Scientist: The target is part of the PolC-type DNA polymerase III from Gammaproteobacteria: MLTRWLKRWKRVLGAEIRRQRVEPAPHWPAPLKNYLLQPFADAQTPLSELQFLAVDFETTGLSPARDQILSIGMVDLTLEGIDIASTEEILLNHGEFVKAESAQINGLTPKILQQGITLSRGINRLLERAQGKVLLAHHCQIENSFITAFLQNNYNLSTFPVCFIDTLQIEKRFSYAGRSRYHESYQLNDLRSYYHLPDYLAHSAASDAFACAELFLVQAKKLNLQQLAISQLTVD

The starting design is a 78-residue minibinder: MILPTDKYLNIQDPAARRAYQETVEEFFREAVQRGFLQEKYKDSSSGKERADLKRQIGEKQAIERVLFARLMRILAAH

Modelled complex:
């Protein structure tokens, strides 16, 4: 019990300590500097008092060293609901070939991607919207690893200080089905089907960020997470 | 435009659930197009072009408001 409490407390303290240890360089873009100036919520803050930004990356693969972010989806929410007007999809232009199979599945053709912006501008926009918010993703290791690689490559910053909540980990840790290994799949669509959420036809970054936010809100209600402290839910 | 996601689960009528789903997808198509216009606006230095883009952005936002009102009517009916 005490060891488990210390581990949870260390996750939130770890993110705040990592944020405080970063000394922003004068040449860093304002969105990065402003993000790092904003403290995270106190470890004991209940979820019902927090602001969330749901994020999803569409990528060419799973490795930041070998793969690229094609698009970033974002939407704001609280436990009261999802601000659908805040929905944003940022297309990124890398000038690289998009595989035919990827374009078939996600609809991101070379012509559409040519309308995109630079990776730096896309991440800066994410950081602007993330200030003072808890990030939310399904299997957030993907988003975290790509953001961390970007910060290392562009600013020699080896850490991304962040409070992340992961809907996959919520299901594993807090639901009876997750703890009993009932689920055969933890994919976003399969968990959404288990909770009777709609099956959206578009699998864009914006649609998947919204779908993740919907899953989180249903999990929060069904699993009675509203009064849990942020430290009980965050992942590294 | 706040959607209370848990109220979707109260909809039992399959036609109403499809209508909600389709309206959300339509909203995202408009929001993506609005985003393209907003990026063009950020890159534009022409006052005439910026005024035209601002008008187009407003038109997309108006459609988004109509779609949101439709979602809320579906939720309120169930």
């Amino acid at each position: 019990m005490l060891t488990r409490w210390l581990k949870r407390w260390k996750r939130v303290l770890g993110a705040e300590i990592r944020r405080q240890r970063v000394e922003p360089a004068p040449h860093w873009p304002a969105p990065l500097k402003n993000y790092l100036l904003q403290p995270f919520a106190d470890a004991q803050t209940p979820l019902s008092e927090l602001q969330f930004l749901a994020v999803d990356f569409e990528t060419t693969g799973l490795s930041p060293a070998r793969d690229q972010i094609l698009s970033i989806g974002m939407v704001d929410l609280t436990l009261e609901g999802i601000d659908i007007a805040s929905t944003e999809e940022i297309l990124l232009n890398h000038g690289e070939f998009v595989k035919a199979e990827s374009a078939q599945i996600n609809g991101l053709t070379p012509k559409i991607l040519q309308q995109g912006i630079t990776l730096s501008r896309g991440i800066n926009r994410l950081l602007e919207r993330a200030q003072g918010k808890v990030l939310l993703a399904h299997h957030c290791q993907i988003e975290n690893s790509f953001i961390t690689a970007f910060l290392q490559n562009n600013y020699n910053l080896s850490t991304f200080p962040v409070c992340f909540i992961d809907t996959l980990q919520i299901e594993k840790r807090f639901s009876y089905a997750g703890r009993s290994r009932y689920h055969e799949s933890y994919q976003l669509n399969d968990l959404r089907s288990y909770y009777h959420l709609p099956d959206y036809l578009a699998h864009s970054a914006a649609s998947d960020a919204f779908a993740c936010a919907e899953l989180f809100l249903v999990q929060a209600k069904k699993l009675n997470l509203q009064q849990l402290a942020i430290s009980q839910l965050t992942v590294d | 435009m706040i959607l209370p996601t848990d109220k979707y689960l109260n909809i039992q009528d399959p036609a109403a659930r499809r209508a909600y789903q389709e309206t959300v997808e339509e909203f995202f198509r408009e929001a993506v197009q609005r985003g393209f216009l907003q990026e063009k606006y950020k890159d534009s230095s022409s006052g005439k072009e910026r005024a035209d883009l601002k008008r187009q952005i407003g038109e997309k936002q108006a459609i988004e408001r109509v779609l949101f009102a439709r979602l809320m009517r579906i939720l309120a009916a169930h």

Where do they meet?

Colleague: The binder's opening loop pairs with the target backbone from Ile82 to Ile84. Its first helix lies against target Pro198, Leu217 and Val218, while its second runs from target Tyr200 across Phe210 and Ile84 to Arg121. The structures are computed, and every verdict on binding is a prediction from a modeled interface, not a measurement.

Scientist: The first step is E39L. Binder Glu39, in the second helix, touches target Ile117 and forms a salt bridge with Arg121, though it sits near the like-charged Glu88. What happens?

Colleague: Predicted affinity decreases sharply. The binder adopts another pose, with Leu39 against target Tyr195 and His196. Leucine cannot pair with arginine, so the salt bridge probably helps position the helix.

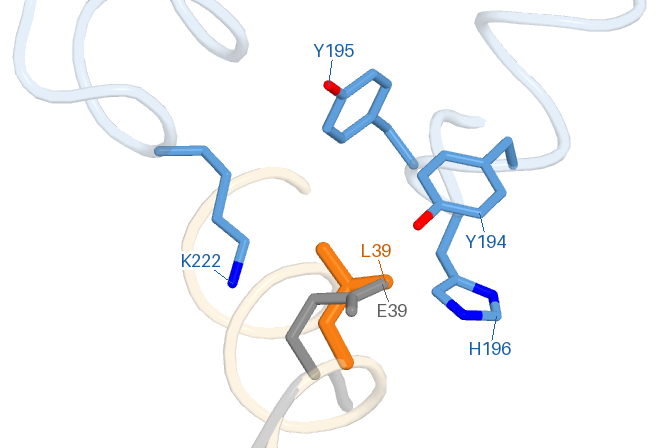
E39L with target Tyr194, Tyr195, His196 and Lys222, showing the old side chain in gray, the new in orange and the target's residues in blue. These views use one predicted model apiece and draw its polar contacts as dashes; the text counts only contacts that most of the models share.

Scientist: What about L9H? Binder Leu9, in the first helix, rests on target His196 and Val218.

Colleague: There is a large decrease in predicted affinity. The binder docks differently, and His9 hydrogen-bonds to the backbone of target Thr87. A polar ring seems a poor substitute for leucine against valine.

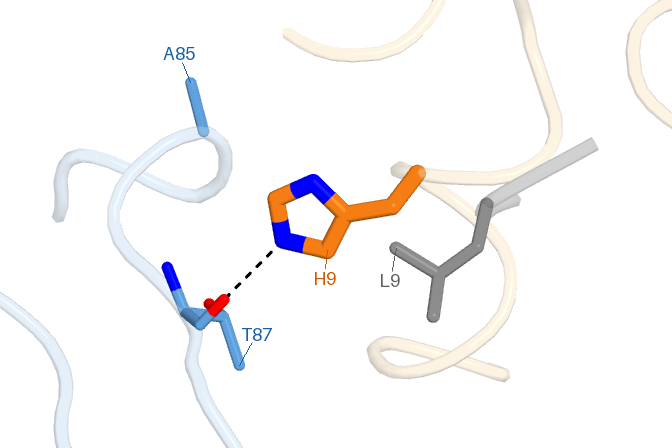
L9H with target Ala85 and Thr87.

Scientist: F68R replaces a third-helix ring that touches target Ile84. How does it fare?

Colleague: Predicted affinity decreases greatly. Arg68 finds no lasting partner and the pose shifts. Binder Met1 loses its backbone pairing with target Ile84 and its contact with Ala85, and binder Arg17 loses its hydrogen bond to target His196. Charge is probably unwelcome beside that isoleucine.

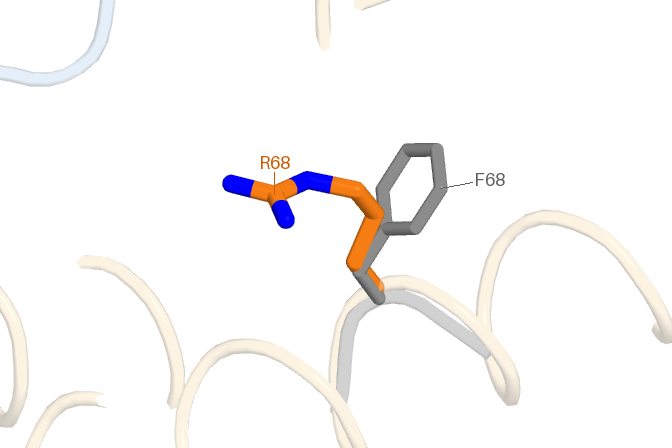
F68R, with no target residue near enough to draw.

Scientist: And F27D? Binder Phe27, in the second helix, covers target Ile84 and Ala85.

Colleague: Predicted affinity decreases steeply. The pose changes, and Asp27 has no stable contact with the target. A short, charged side chain likely cannot cover this nonpolar patch.

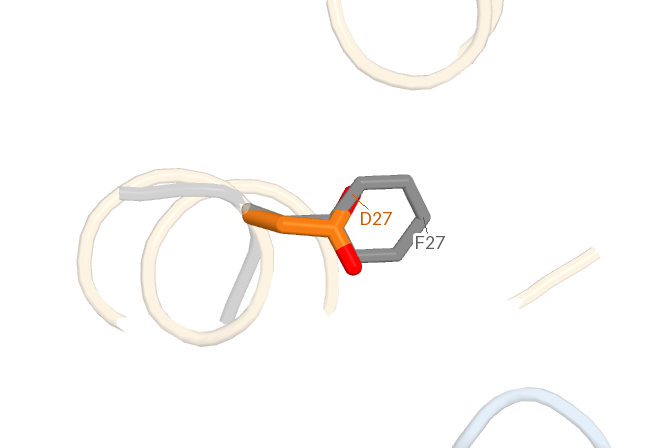
F27D, with no target residue within drawing range.

Scientist: R17Y replaces the second-helix arginine that hydrogen-bonds to the backbone of target His196. What follows?

Colleague: Predicted affinity is about the same, so the starting design remains the incumbent, our best so far. Tyr17 lies against target Leu197 and Pro198, and binder Tyr20 also meets that proline, while binder Asp6 stops packing against target Lys221. The gains may simply offset the losses.

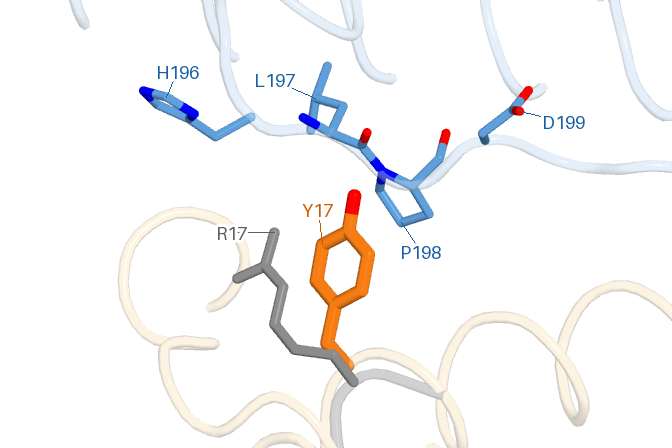
R17Y with target His196, Leu197, Pro198 and Asp199.

Scientist: One turn along, binder Gln21 touches target Pro198 and Tyr200 and hydrogen-bonds to the Asp199 backbone. What does Q21A do?

Colleague: It brings a large decrease in predicted affinity. Ala21 ends up by target Ile84 in a different pose. A methyl group is presumably too short to span the proline and tyrosine.

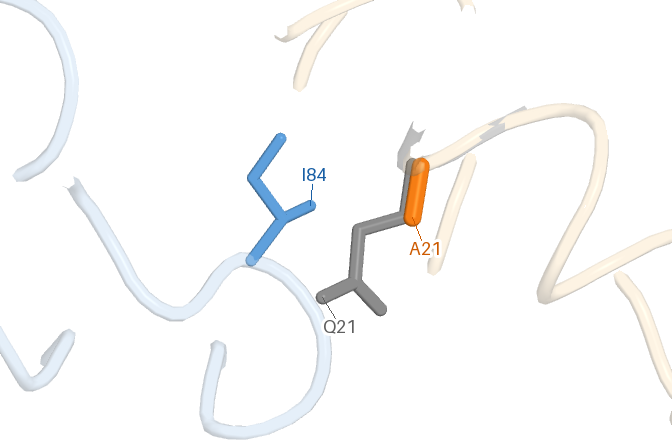
Q21A with target Ile84.

Scientist: How about L3F? Binder Leu3, in the opening loop, pairs with the backbone of target Ile82 and touches Ile84 and Phe210.

Colleague: Predicted affinity decreases. Phe3 keeps the backbone bond and target Phe210, but leans on Ile82 instead of Ile84. Binder Tyr20 and Phe28 gain contacts, while binder Phe27 loses target Ala85. The bulkier ring may disturb the fit around target Ile84.

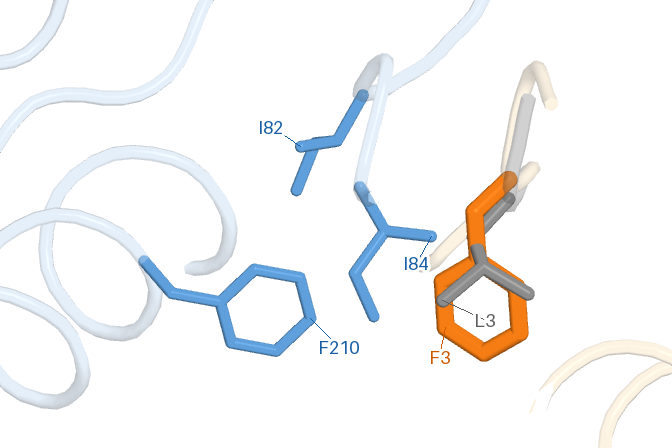
L3F with target Ile82, Ile84 and Phe210.

Scientist: Q21R returns to the glutamine lying along target Pro198, Asp199 and Tyr200. What is the result?

Colleague: Predicted affinity increases, and this becomes the incumbent. Arg21 keeps the packing on target Pro198 and Tyr200 without the hydrogen bond. Taken with alanine, that suggests reach matters more than the bond. Elsewhere, binder Arg34 gains a hydrogen bond to the backbone of target Ala85, which may contribute, and binder Leu3 leaves target Phe210.

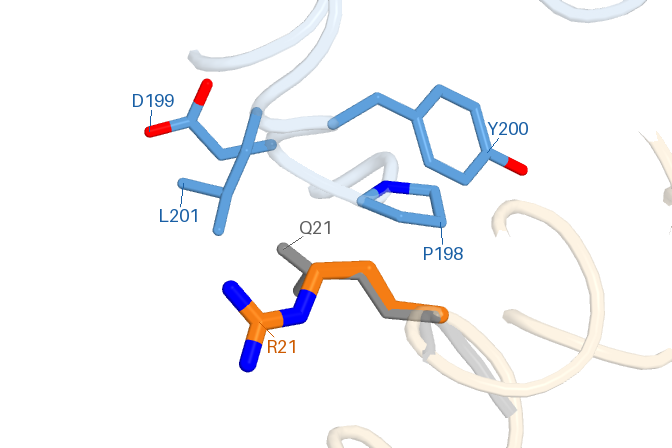
Q21R with target Pro198, Asp199, Tyr200 and Leu201.

Scientist: On that background, what of D6T? Binder Asp6, in the first helix, lies against target Lys221 in a salt bridge.

Colleague: The replacement increases predicted affinity and is carried forward. Thr6 touches target Leu217 and Val218, while binder Arg17 loses its bond to target His196. Threonine's methyl group plausibly suits this nonpolar surface better than a carboxylate does.

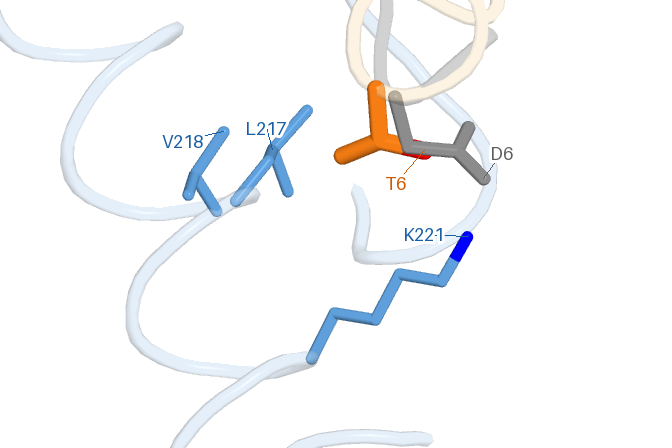
D6T with target Leu217, Val218 and Lys221.

Scientist: Nearby, binder Tyr8 sits on target Leu197 and Pro198. What happens with Y8I?

Colleague: Predicted affinity holds level, and the incumbent stays. Ile8 keeps only the proline contact, but binder Arg17 and Tyr20 gain hydrogen bonds to target His196 and Glu214, respectively, perhaps compensating.

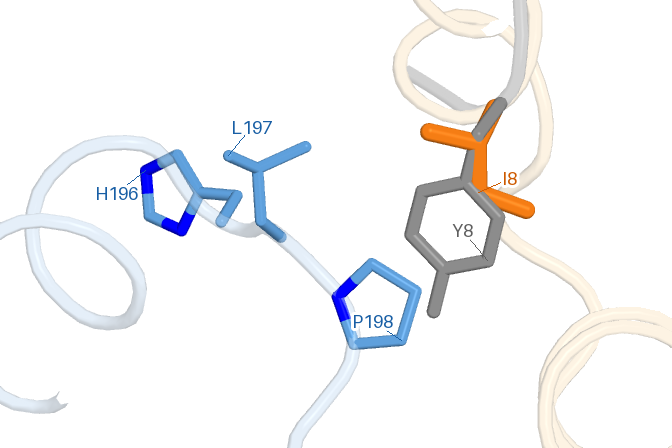
Y8I with target His196, Leu197 and Pro198.

Scientist: Y20F removes the hydroxyl from a second-helix tyrosine that now touches target Pro198. How does that step go?

Colleague: Predicted affinity decreases sharply. No reliable pose emerges, so there are no new contacts to describe. The hydroxyl bonds to target Glu214 in some other variants, but the incumbent's contacts do not explain so large a loss.

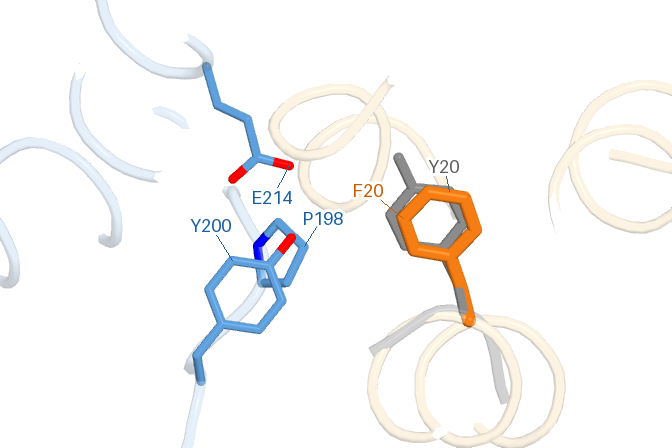
Y20F laid onto the incumbent's pose, with target Pro198, Tyr200 and Glu214.

Scientist: And E25W? Binder Glu25, in the same helix, touches target Tyr200 and Leu201 and hydrogen-bonds to the latter's backbone.

Colleague: Predicted affinity hardly moves, so glutamate stays. Trp25 lies on target Ala202 and Ser207, and binder Phe28 loses target Ile84. The new packing seems to be an even trade.

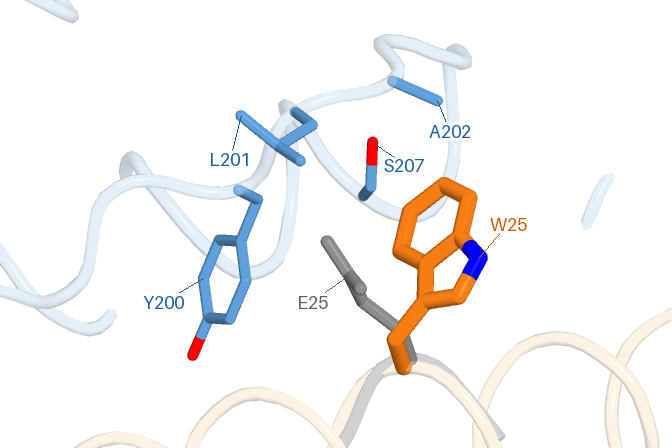
E25W with target Tyr200, Leu201, Ala202 and Ser207.

Scientist: In the first helix, binder Thr5 contacts target Ile82 and Glu214. What does T5V do?

Colleague: It leaves predicted affinity essentially unchanged and is not kept. Val5 retains those neighbors and adds target Leu217, while binder Phe28 loses target Ile84. The branched shape that threonine and valine share may matter more than the hydroxyl.

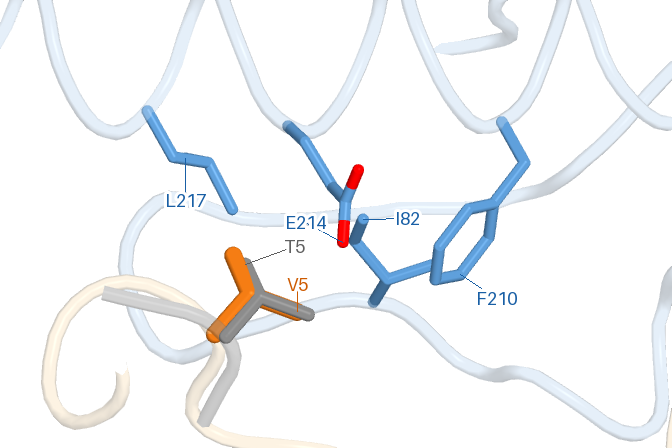
T5V with target Ile82, Phe210, Glu214 and Leu217.

Scientist: What about F28L? That second-helix ring meets target Ile84, Thr87, Ser207 and Phe210.

Colleague: Predicted affinity increases, giving a new incumbent. Leu28 keeps all but target Ser207, and binder Glu39 no longer sits close to target Glu88. A smaller hydrophobic side chain may fit more easily, and reduced repulsion may help.

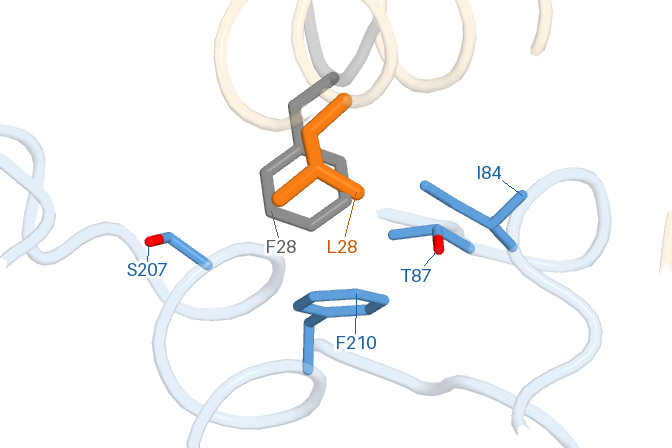
F28L with target Ile84, Thr87, Ser207 and Phe210.

Scientist: Binder Glu64, in the third helix, just grazes target Ala85. How does E64I compare?

Colleague: Predicted affinity is much the same, and the incumbent stands. Ile64 makes no persistent target contact, although binder Lys42 is no longer near the like-charged target Arg125. Position 64 appears peripheral.

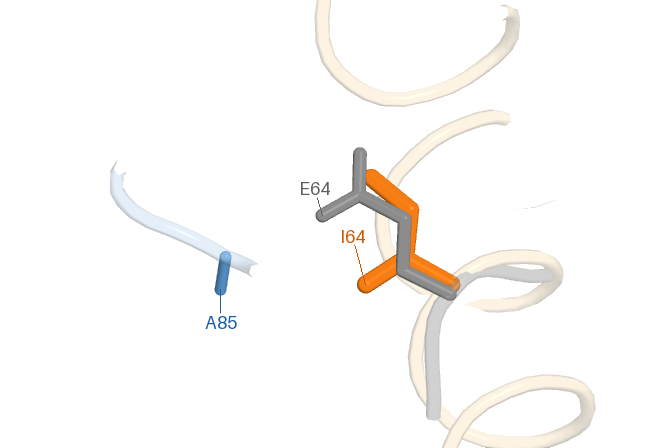
E64I with target Ala85.

Scientist: I2V shortens an opening-loop residue that touches target Gly81 and Asp83. What is the effect?

Colleague: There is no appreciable change in predicted affinity, so isoleucine stays. Val2 touches only target Gly81, suggesting that the packing against Asp83 adds little.

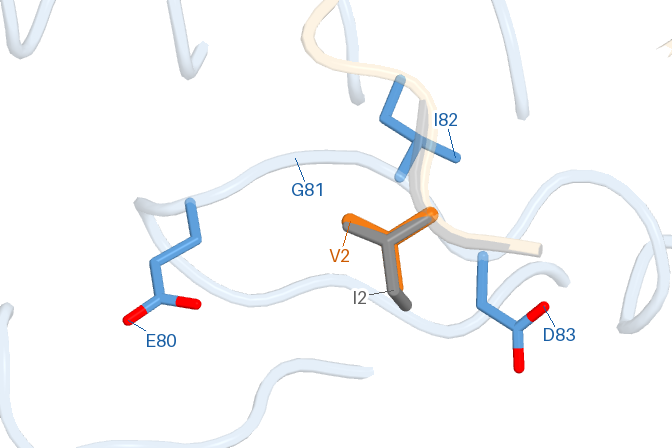
I2V with target Glu80, Gly81, Ile82 and Asp83.

Scientist: Which design is best overall?

Colleague: The one carrying D6T/Q21R/F28L, with a confidently modeled interface and a large increase in predicted affinity over the start. Its sequence is: MILPTTKYLNIQDPAARRAYRETVEEFLREAVQRGFLQEKYKDSSSGKERADLKRQIGEKQAIERVLFARLMRILAAH

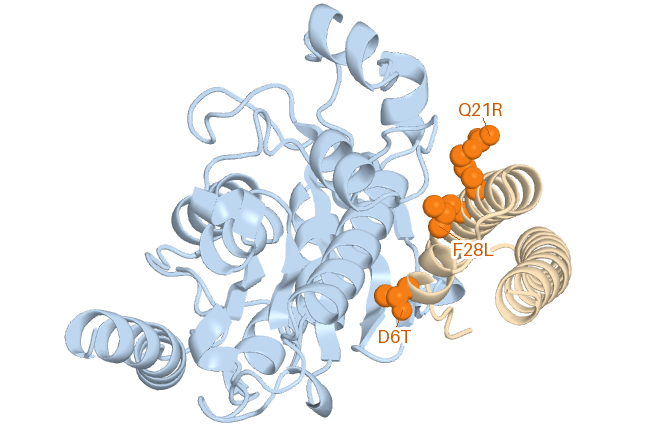
The whole final complex, with the target pale blue, the binder pale orange and the D6T/Q21R/F28L side chains as orange spheres.

Scientist: So what does this target want from a binder?

Colleague: The predictions favor hydrophobic cover for target Ile84 from binder Leu3, Phe27, Leu28 and Phe68, with leucine preferred to phenylalanine at positions 3 and 28, alongside the opening loop's backbone pairing. They favor binder Thr6 and Leu9 against target Val218, and binder Tyr20 and a long side chain such as Arg21 over target Pro198. Binder Glu39 is best left paired with target Arg121.

Binder positions 2, 5, 8, 17, 25 and 64 tolerate the replacements tried, without clear gain. The predictions argue against aspartate at 27, arginine at 68, histidine at 9, a very short side chain at 21, and removing either the charge at 39 or the hydroxyl at 20.